Scientist: How does an antibody grip exposed strands that mix greasy side chains, charges and backbone groups needing hydrogen-bond partners? That is the problem posed by this site on a sporulation protein from Butyrivibrio.

The target is MKEFSPIITIHGNKELYIENFKKIYELRNELVKIMTDESIVNIKGNNLYVEYMNDSDIKIIGNLSEVKLSEV

The starting Fv, numbered sequentially along each chain, is VH: EVQLVESGGGLVQPGRSLRLSCTTSGFTFSDSVMSWFRQAPGKGLEWVGFIRNKALRYTAEYAAFVKGRFTISRDDSRSIAYLQMTSLKPEDTAVYYCSRARYVIFSFEYWGQGTLVTVSS VL: DILMTQTPLSLSVTPGQPASISCKSSQSLRLARGISDLYWYLQKPGQSPQLLIYEASNRASGVPERFSGSGSGTDFTLKIRRVEAEDVGVYYCMQGYKAPLTFGQGTKVEIK

Predicted complex (target, then binder):
Amino acid sequence: MKEFSPIITIHGNKELYIENFKKIYELRNELVKIMTDESIVNIKGNNLYVEYMNDSDIKIIGNLSEVKLSEV
Amino acid sequence: EVQLVESGGGLVQPGRSLRLSCTTSGFTFSDSVMSWFRQAPGKGLEWVGFIRNKALRYTAEYAAFVKGRFTISRDDSRSIAYLQMTSLKPEDTAVYYCSRARYVIFSFEYWGQGTLVTVSS
Amino acid sequence: DILMTQTPLSLSVTPGQPASISCKSSQSLRLARGISDLYWYLQKPGQSPQLLIYEASNRASGVPERFSGSGSGTDFTLKIRRVEAEDVGVYYCMQGYKAPLTFGQGTKVEIK
């Protein structure tokens, strides 16, 4: 039983927001990998940056081309 | 071959400043989180702080004992990380290590050889 | 801050015998099911630290299979199935869950 379910919100192809993320595995301008309790969120694009982050939430901005969920 | 070489250590009097450099090669420096650690003679490892990459806006975090006295910076064009230390105290005497984590994972696979900082009257 | 407590602080082992080191954290290090943000390092005499285990149970590249990590949440163990002479040094656990990053006090492993 997972304690916190992640919530992923995508606005167009410019913003992606994750509630209840656990760890950033990779974050560079073309590729972002973020661990959640349930999956790794793989984000491809260009000019990817963190707009906002706290202990549990993260917002990625830029040009999003692909969002893929993979097993932890 | 991954290399990290710390330099700039030495003997200094309390209250003075030193800048340590971590010169790197063999990996994509601009993608890495760079961290400083220290180890007082005969003691355990202690984290000093780290600086994140460009996508995380080069934000840095520090251990509480730093209390604003140390600043970590980086020069991605030269693949060098820095530790600027000011208001040095005898308890800052230690071997200082730099290490890098690939991307933002705090898995520090590669460490330099260390540079000794001695703070003494 | 997350306090990391290692036991024992010193361990003297006959070559070929097993060794076991405990690390306890003051808060849960759990990231996801089966994944905790706990790391093990070895510092051999006169050397810089080297990574042995990441995320509690994954061996770093080049680390011999005799090393294994286990545990989750707040209780973690590093085991060396058969200690060799090259395994002497000080072993540290470290949490990467939350800054400030913190280490255990270290466990010195010696051959008797």

Colleague: Every structure and outcome here is a computed prediction, not a laboratory measurement. Each design is compared with the best design so far. Antibody residues are marked heavy or light, and the others belong to the target.

Scientist: What does heavy L56D + light R30S do?

Colleague: It is predicted to be tolerated, ranking about the same, and is not kept. Heavy Leu56 in CDR-H2 lies against Leu27, Val50 and Met53, whereas Asp retains only Leu27. Light Ser30 in CDR-L1 loses the arginine's salt bridge to Asp37. The contacts don't explain why these losses cost so little.

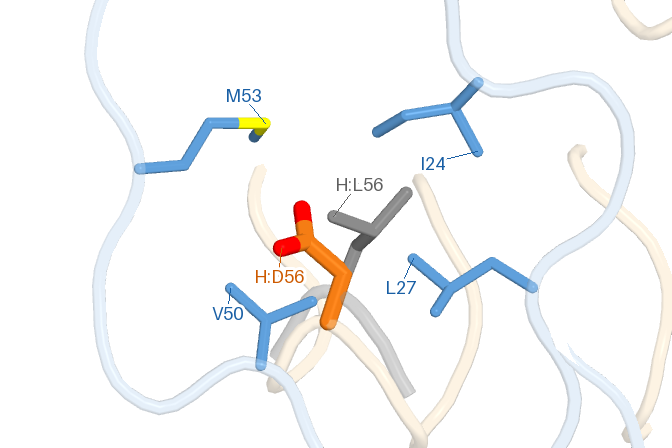
Heavy L56D is shown near target Leu27, Val50 and Met53, with the old side chain gray, the new one orange and target residues blue. Here and below, any dashes link polar atoms that lie close in one sampled model; the text goes by what most predictions agree on, which may be fewer bonds.

Scientist: And heavy R57W + light L31D + light Y39E?

Colleague: That ranks worse, with no reliable placement on the target. Originally, heavy Arg57 hydrogen-bonds to the Val50 backbone, light Tyr39 bonds to Lys23, and light Leu31 rests against Lys22, Lys23 and Met35. Acids might seem suited to lysines, but these may sacrifice useful shape and nonpolar surface.

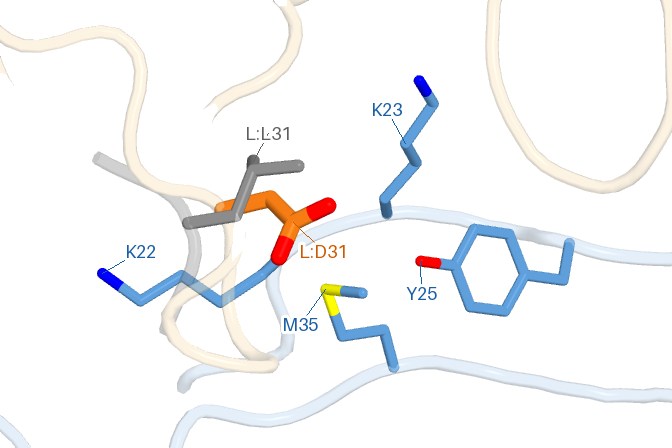
Light L31D is overlaid on the earlier pose beside target Lys22, Lys23 and Met35.

Scientist: How about heavy R52Y + A55G?

Colleague: It ranks better and becomes the best design so far. Heavy position 52 has no steady contact either way. Heavy Gly55 gives up alanine's contacts with Leu27 and Arg28 but keeps the backbone hydrogen bond to Val50, while heavy Arg57 loses its own. Glycine's flexibility may suit the loop, though the tyrosine could also contribute.

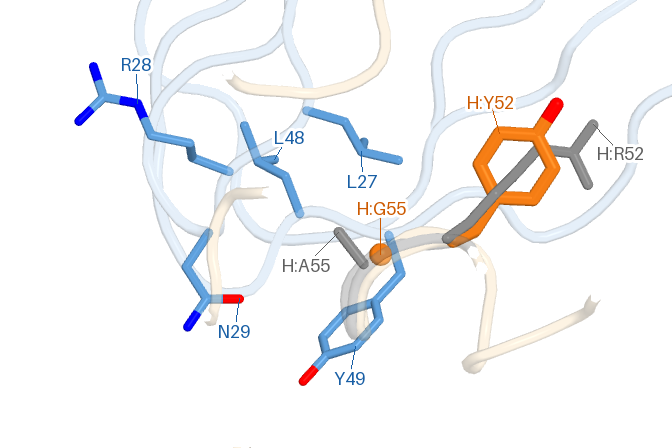
Heavy A55G + R52Y is shown with target Leu27, Arg28 and Tyr49.

Scientist: What follows from heavy L56W + light A32R?

Colleague: It is predicted to impair binding severely. Heavy Trp56 trades Val50 for Ile24. Light Arg32 reaches Met35 and the Glu71 backbone, but both it and light Ile35 lose Val72. The extra bulk may disturb the fit.

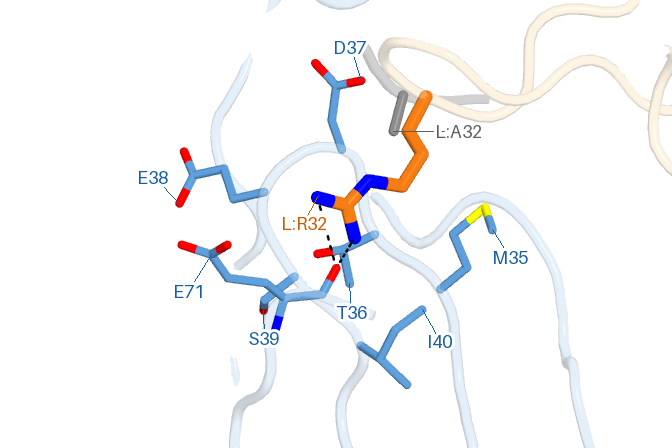
Light A32R is shown among target Met35, Asp37 and Glu71.

Scientist: And light R30N + L31G?

Colleague: That ranks far worse, and the binding arrangement becomes uncertain. In the best design so far, light Arg30 pairs with Glu3 and Asp37, and light Leu31 touches Lys23. Removing both charge and nonpolar surface plausibly loosens CDR-L1.

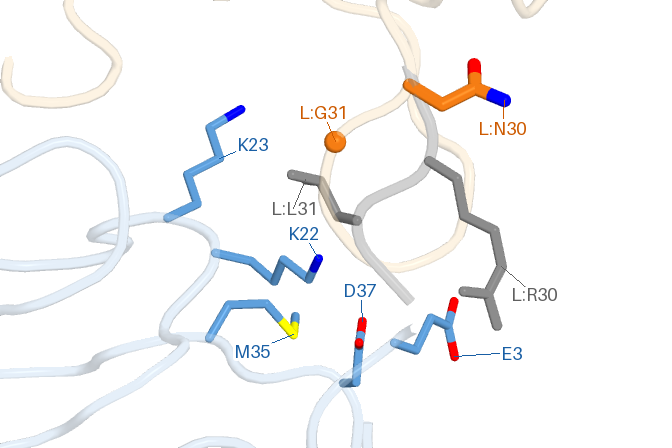
Light R30N + L31G is shown with target Glu3, Lys23 and Asp37.

Scientist: What about light I35E + G96D?

Colleague: The pair is predicted to be very damaging, leaving no trustworthy pose. Light Ile35 normally covers Met35 and Val72, while light Gly96 in CDR-L3 just grazes Lys23. A carboxylate probably suits that greasy patch poorly.

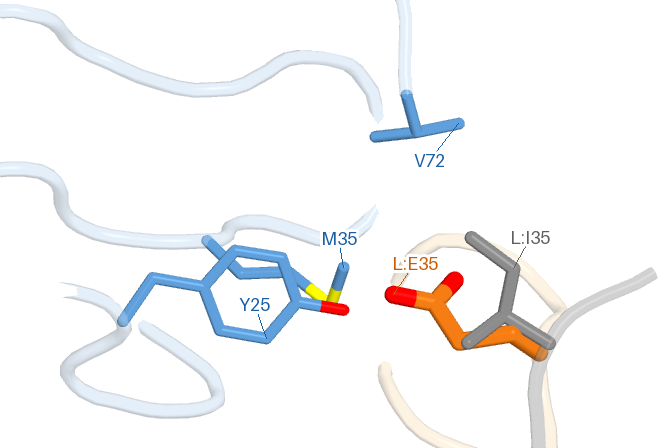
Light I35E is overlaid on the earlier pose near target Met35 and Val72.

Scientist: How does heavy V33L + R57Q fare?

Colleague: It is predicted to improve binding and is carried forward. Heavy Arg57 only brushes Val50 and Glu51, whereas Gln restores the hydrogen bond to the Val50 backbone, which its neutral amide may reach more comfortably. Heavy position 33 makes no steady contact before or after, so any contribution is probably indirect.

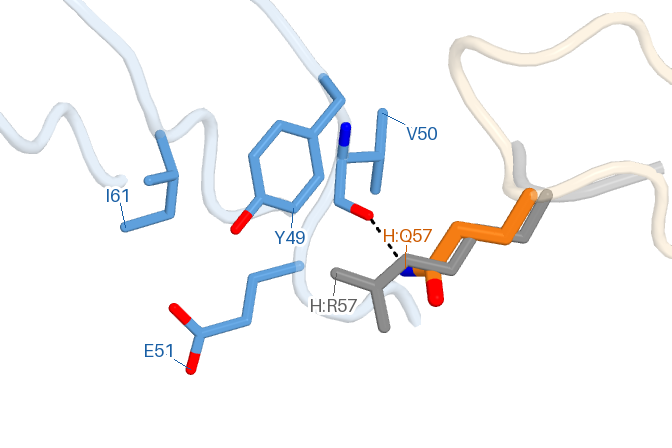
Heavy R57Q is shown beside target Val50 and Glu51.

Scientist: And heavy D31R + light R30S + light A32I?

Colleague: It ranks far worse, with no dependable docking. Heavy Asp31 in CDR-H1 sits against Arg28, so arginine there could be repelled. Light Ser30 cannot form the salt bridge to Asp37, and light Ile32 may crowd Asp37 and Val72, where alanine fits.

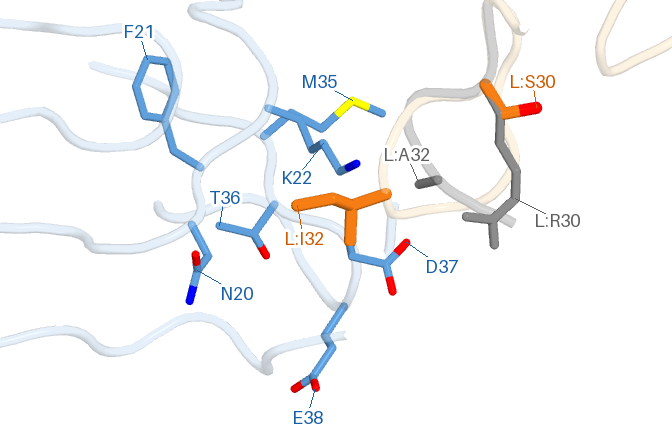
Light R30S + A32I is overlaid on the earlier pose near target Met35 and Asp37.

Scientist: What happens with heavy G55A + I105V?

Colleague: This ranks worse. Heavy Ala55 keeps its backbone bond and regains Leu27. In CDR-H3, heavy Val105 touches Lys23 and Tyr25 but lacks the backbone hydrogen bond that Ile105 makes to Lys23. That bond may matter more than the added packing.

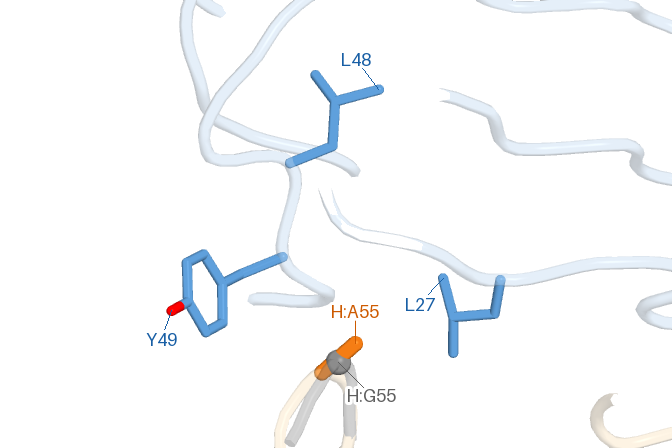
Heavy G55A is shown near target Leu27 and Tyr49.

Scientist: And heavy L56F + Q57N + F106E?

Colleague: Predicted binding is greatly impaired. Heavy Phe56 keeps leucine's partners, but heavy Asn57 loses the Val50 bond, perhaps being too short. Heavy position 106 only skims Lys23 either way, although Glu might reshape CDR-H3: heavy Tyr103 leaves Arg28, and heavy Val104 gains a backbone bond to Tyr25.

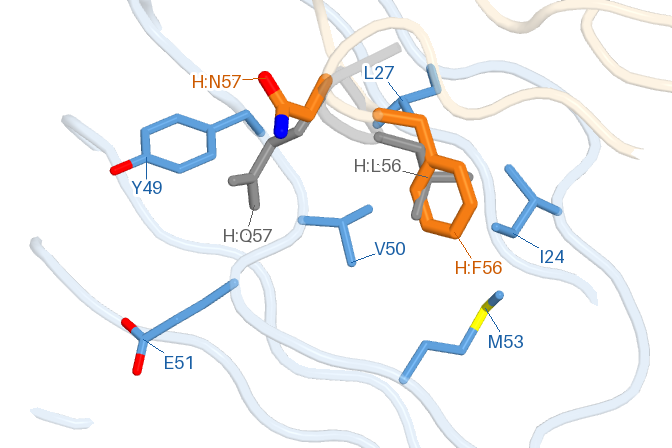
Heavy L56F + Q57N is shown with target Leu27, Val50 and Met53.

Scientist: What of heavy V104A + light I35T?

Colleague: They rank far worse, and no convincing complex emerges. Heavy Val104 normally meets Ile24, and light Ile35 meets Met35 and Val72. Both changes remove nonpolar surface, a likely cost.

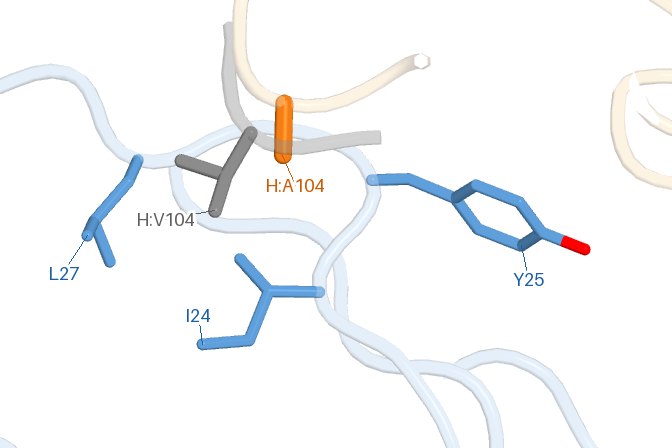
Heavy V104A is shown near target Ile24, Tyr25 and Leu27.

Scientist: How about heavy Q57R + heavy Y103Q + light R30L?

Colleague: That is predicted to impair binding. Heavy Arg57 keeps the Val50 bond this time. However, heavy Gln103 only grazes Tyr25 and Glu26, where tyrosine lies against Glu26 and Arg28, and light Leu30 loses the Asp37 salt bridge. Either loss could contribute.

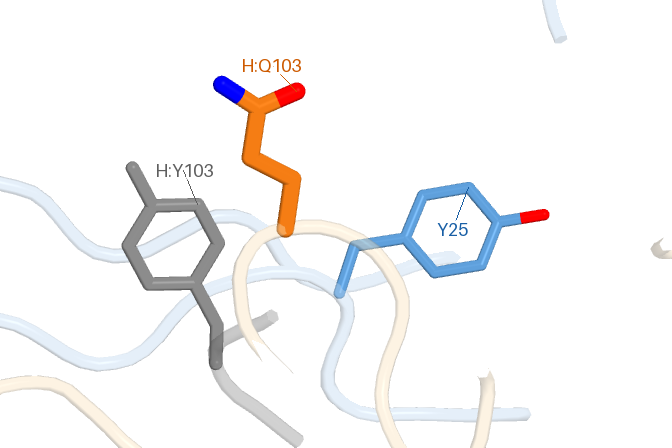
Heavy Y103Q is shown near target Tyr25, with the old binder overlaid on the new pose.

Scientist: And heavy Y103H + heavy I105F + light S36A?

Colleague: The combination is predicted to be advantageous and becomes the best design so far. Heavy His103 replaces tyrosine's packing with a hydrogen bond to Glu26. Heavy Phe105 shifts from Tyr25 to Ile24, keeping the Lys23 bond. Heavy Val104 leaves Ile24 to lie against Tyr25 and pair with its backbone, and light Glu55 also settles against Tyr25. Light position 36 still has no steady contact. CDR-H3 seems to match the strand better, though no single change can claim the credit.

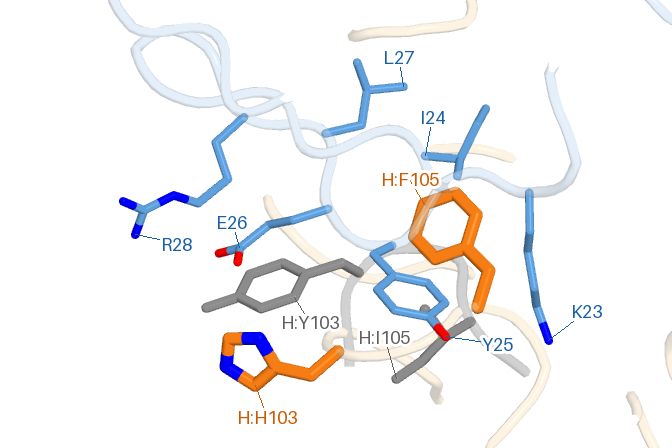
Heavy Y103H + I105F is shown along target Lys23, Ile24, Tyr25 and Glu26.

Scientist: What does heavy D31Y + N53K do?

Colleague: It ranks far worse, with the placement unresolved. Heavy Asp31 adjoins Arg28, and heavy Asn53 bonds to the Leu27 backbone. Removing an acid and adding lysine near that arginine may spoil both charge balance and hydrogen bonding.

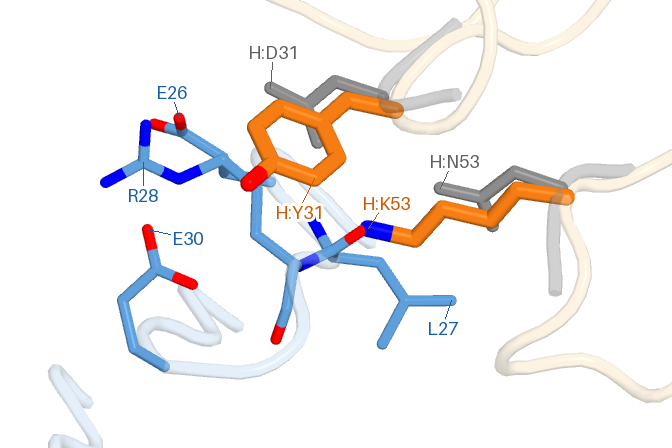
Heavy D31Y + N53K is overlaid on the earlier pose beside target Leu27 and Arg28.

Scientist: And heavy D31V + L56K?

Colleague: Severe damage is predicted, without a credible pose. The acid beside Arg28 goes, and lysine brings charge to the greasy Leu27, Val50 and Met53 patch. Since Asp is tolerated there in another combination, charge at heavy 56 is an incomplete explanation.

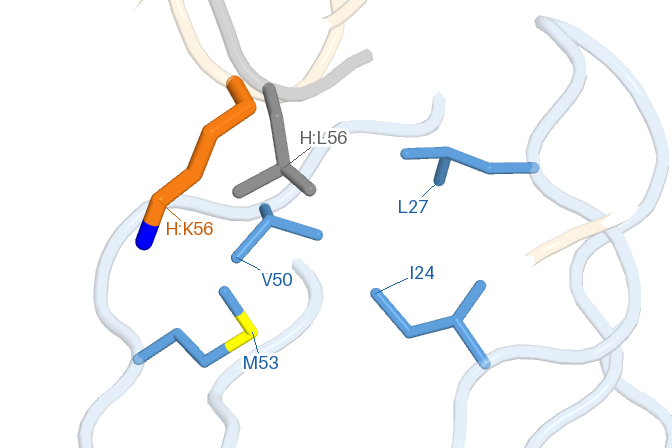
Heavy L56K is overlaid on the earlier pose among target Leu27, Val50 and Met53.

Scientist: What about heavy G55R + heavy L56S + light L31F?

Colleague: It ranks far worse. Heavy Arg55 adds contacts, including hydrogen bonds to Asn29 and the Leu48 backbone, and light Phe31 spreads from Met35 to both Lys22 and Lys23. But heavy Ser56 retains only Val50, heavy Asp31 leaves Arg28, and CDR-H3 loses its backbone bonds to Lys23 and Tyr25. The new contacts apparently cannot compensate.

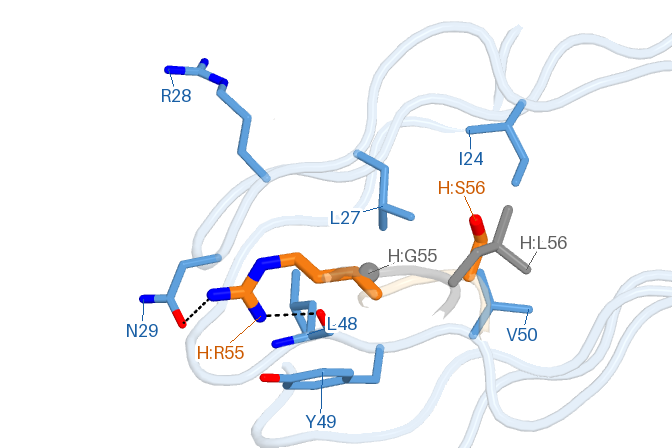
Heavy G55R + L56S is shown with target Leu27, Asn29, Leu48 and Val50.

Scientist: And heavy G55A + light R30H?

Colleague: That ranks worse. Heavy Ala55 adds contact with Leu27 and Tyr49, while light His30 loses the Asp37 salt bridge and merely brushes Glu3 and Lys22. Both returns to alanine rank lower, hinting at a preference for glycine, but neither isolates it.

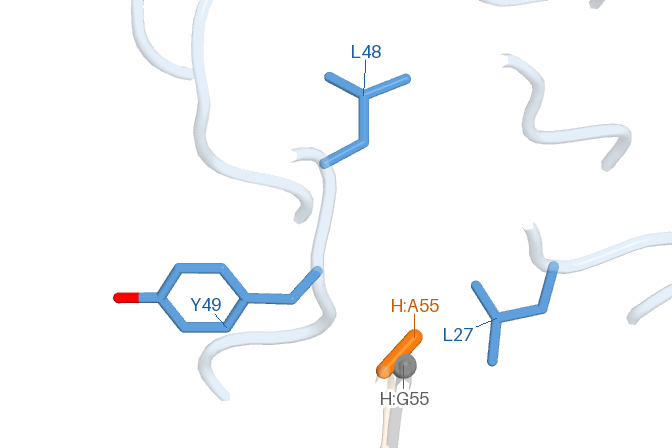
Heavy G55A is shown beside target Leu27, Leu48 and Tyr49.

Scientist: How does heavy F105M + light L31I fare?

Colleague: It is predicted to impair binding. Heavy Met105 still touches Ile24, but CDR-H3's backbone bonds to Lys23 and Tyr25 disappear. Light Ile31 makes only glancing contacts where leucine rests on Met35, and light Ile35 loses Met35 too. Side-chain shape seems to matter even when greasiness is preserved.

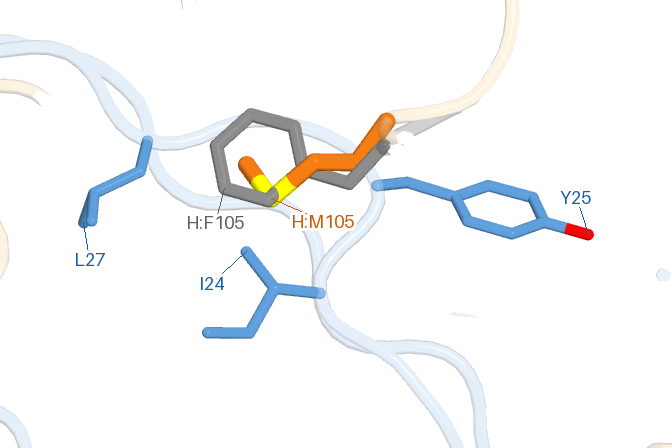
Heavy F105M is shown near target Ile24, Tyr25 and Leu27.

Scientist: Which design is best overall?

Colleague: The one carrying heavy V33L + R52Y + A55G + R57Q + Y103H + I105F and light S36A. It ranks far better than the start, with a confidently predicted interface.

Its sequence is VH: EVQLVESGGGLVQPGRSLRLSCTTSGFTFSDSLMSWFRQAPGKGLEWVGFIYNKGLQYTAEYAAFVKGRFTISRDDSRSIAYLQMTSLKPEDTAVYYCSRARHVFFSFEYWGQGTLVTVSS VL: DILMTQTPLSLSVTPGQPASISCKSSQSLRLARGIADLYWYLQKPGQSPQLLIYEASNRASGVPERFSGSGSGTDFTLKIRRVEAEDVGVYYCMQGYKAPLTFGQGTKVEIK

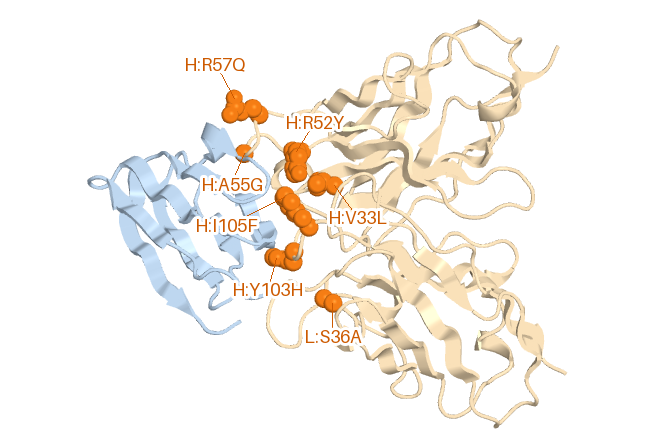
The final complex is shown with the target pale blue, the binder pale orange and the changed side chains as orange spheres.

Scientist: So what does this target want from a binder?

Colleague: The predictions favor hydrogen bonds along its strands, flanked by well-fitted nonpolar groups. In the heavy chain, that means Val104 and Phe105 bonding through their backbones to Tyr25 and Lys23, His103 meeting Glu26, Asn53 reaching the Leu27 backbone, and Gly55 and Gln57 engaging the Val50 backbone. Heavy Leu56 covers the greasy patch, and acidic heavy Asp31 sits beside Arg28.

In the light chain, they favor positive Arg30 near target Asp37, small Ala32, and nonpolar Leu31 and Ile35 against Met35. Light Asp37 and Tyr39 hold Lys23, and light Glu55 holds Tyr25, although Asp37 and Glu55 are never varied.

Because changes come in groups, individual preferences remain inferences. Still, the predictions argue against removing the acid at heavy 31, adding bulk at heavy 55, heavy 56 or light 32, making light 35 polar, or gaining contacts at the expense of CDR-H3's backbone bonds.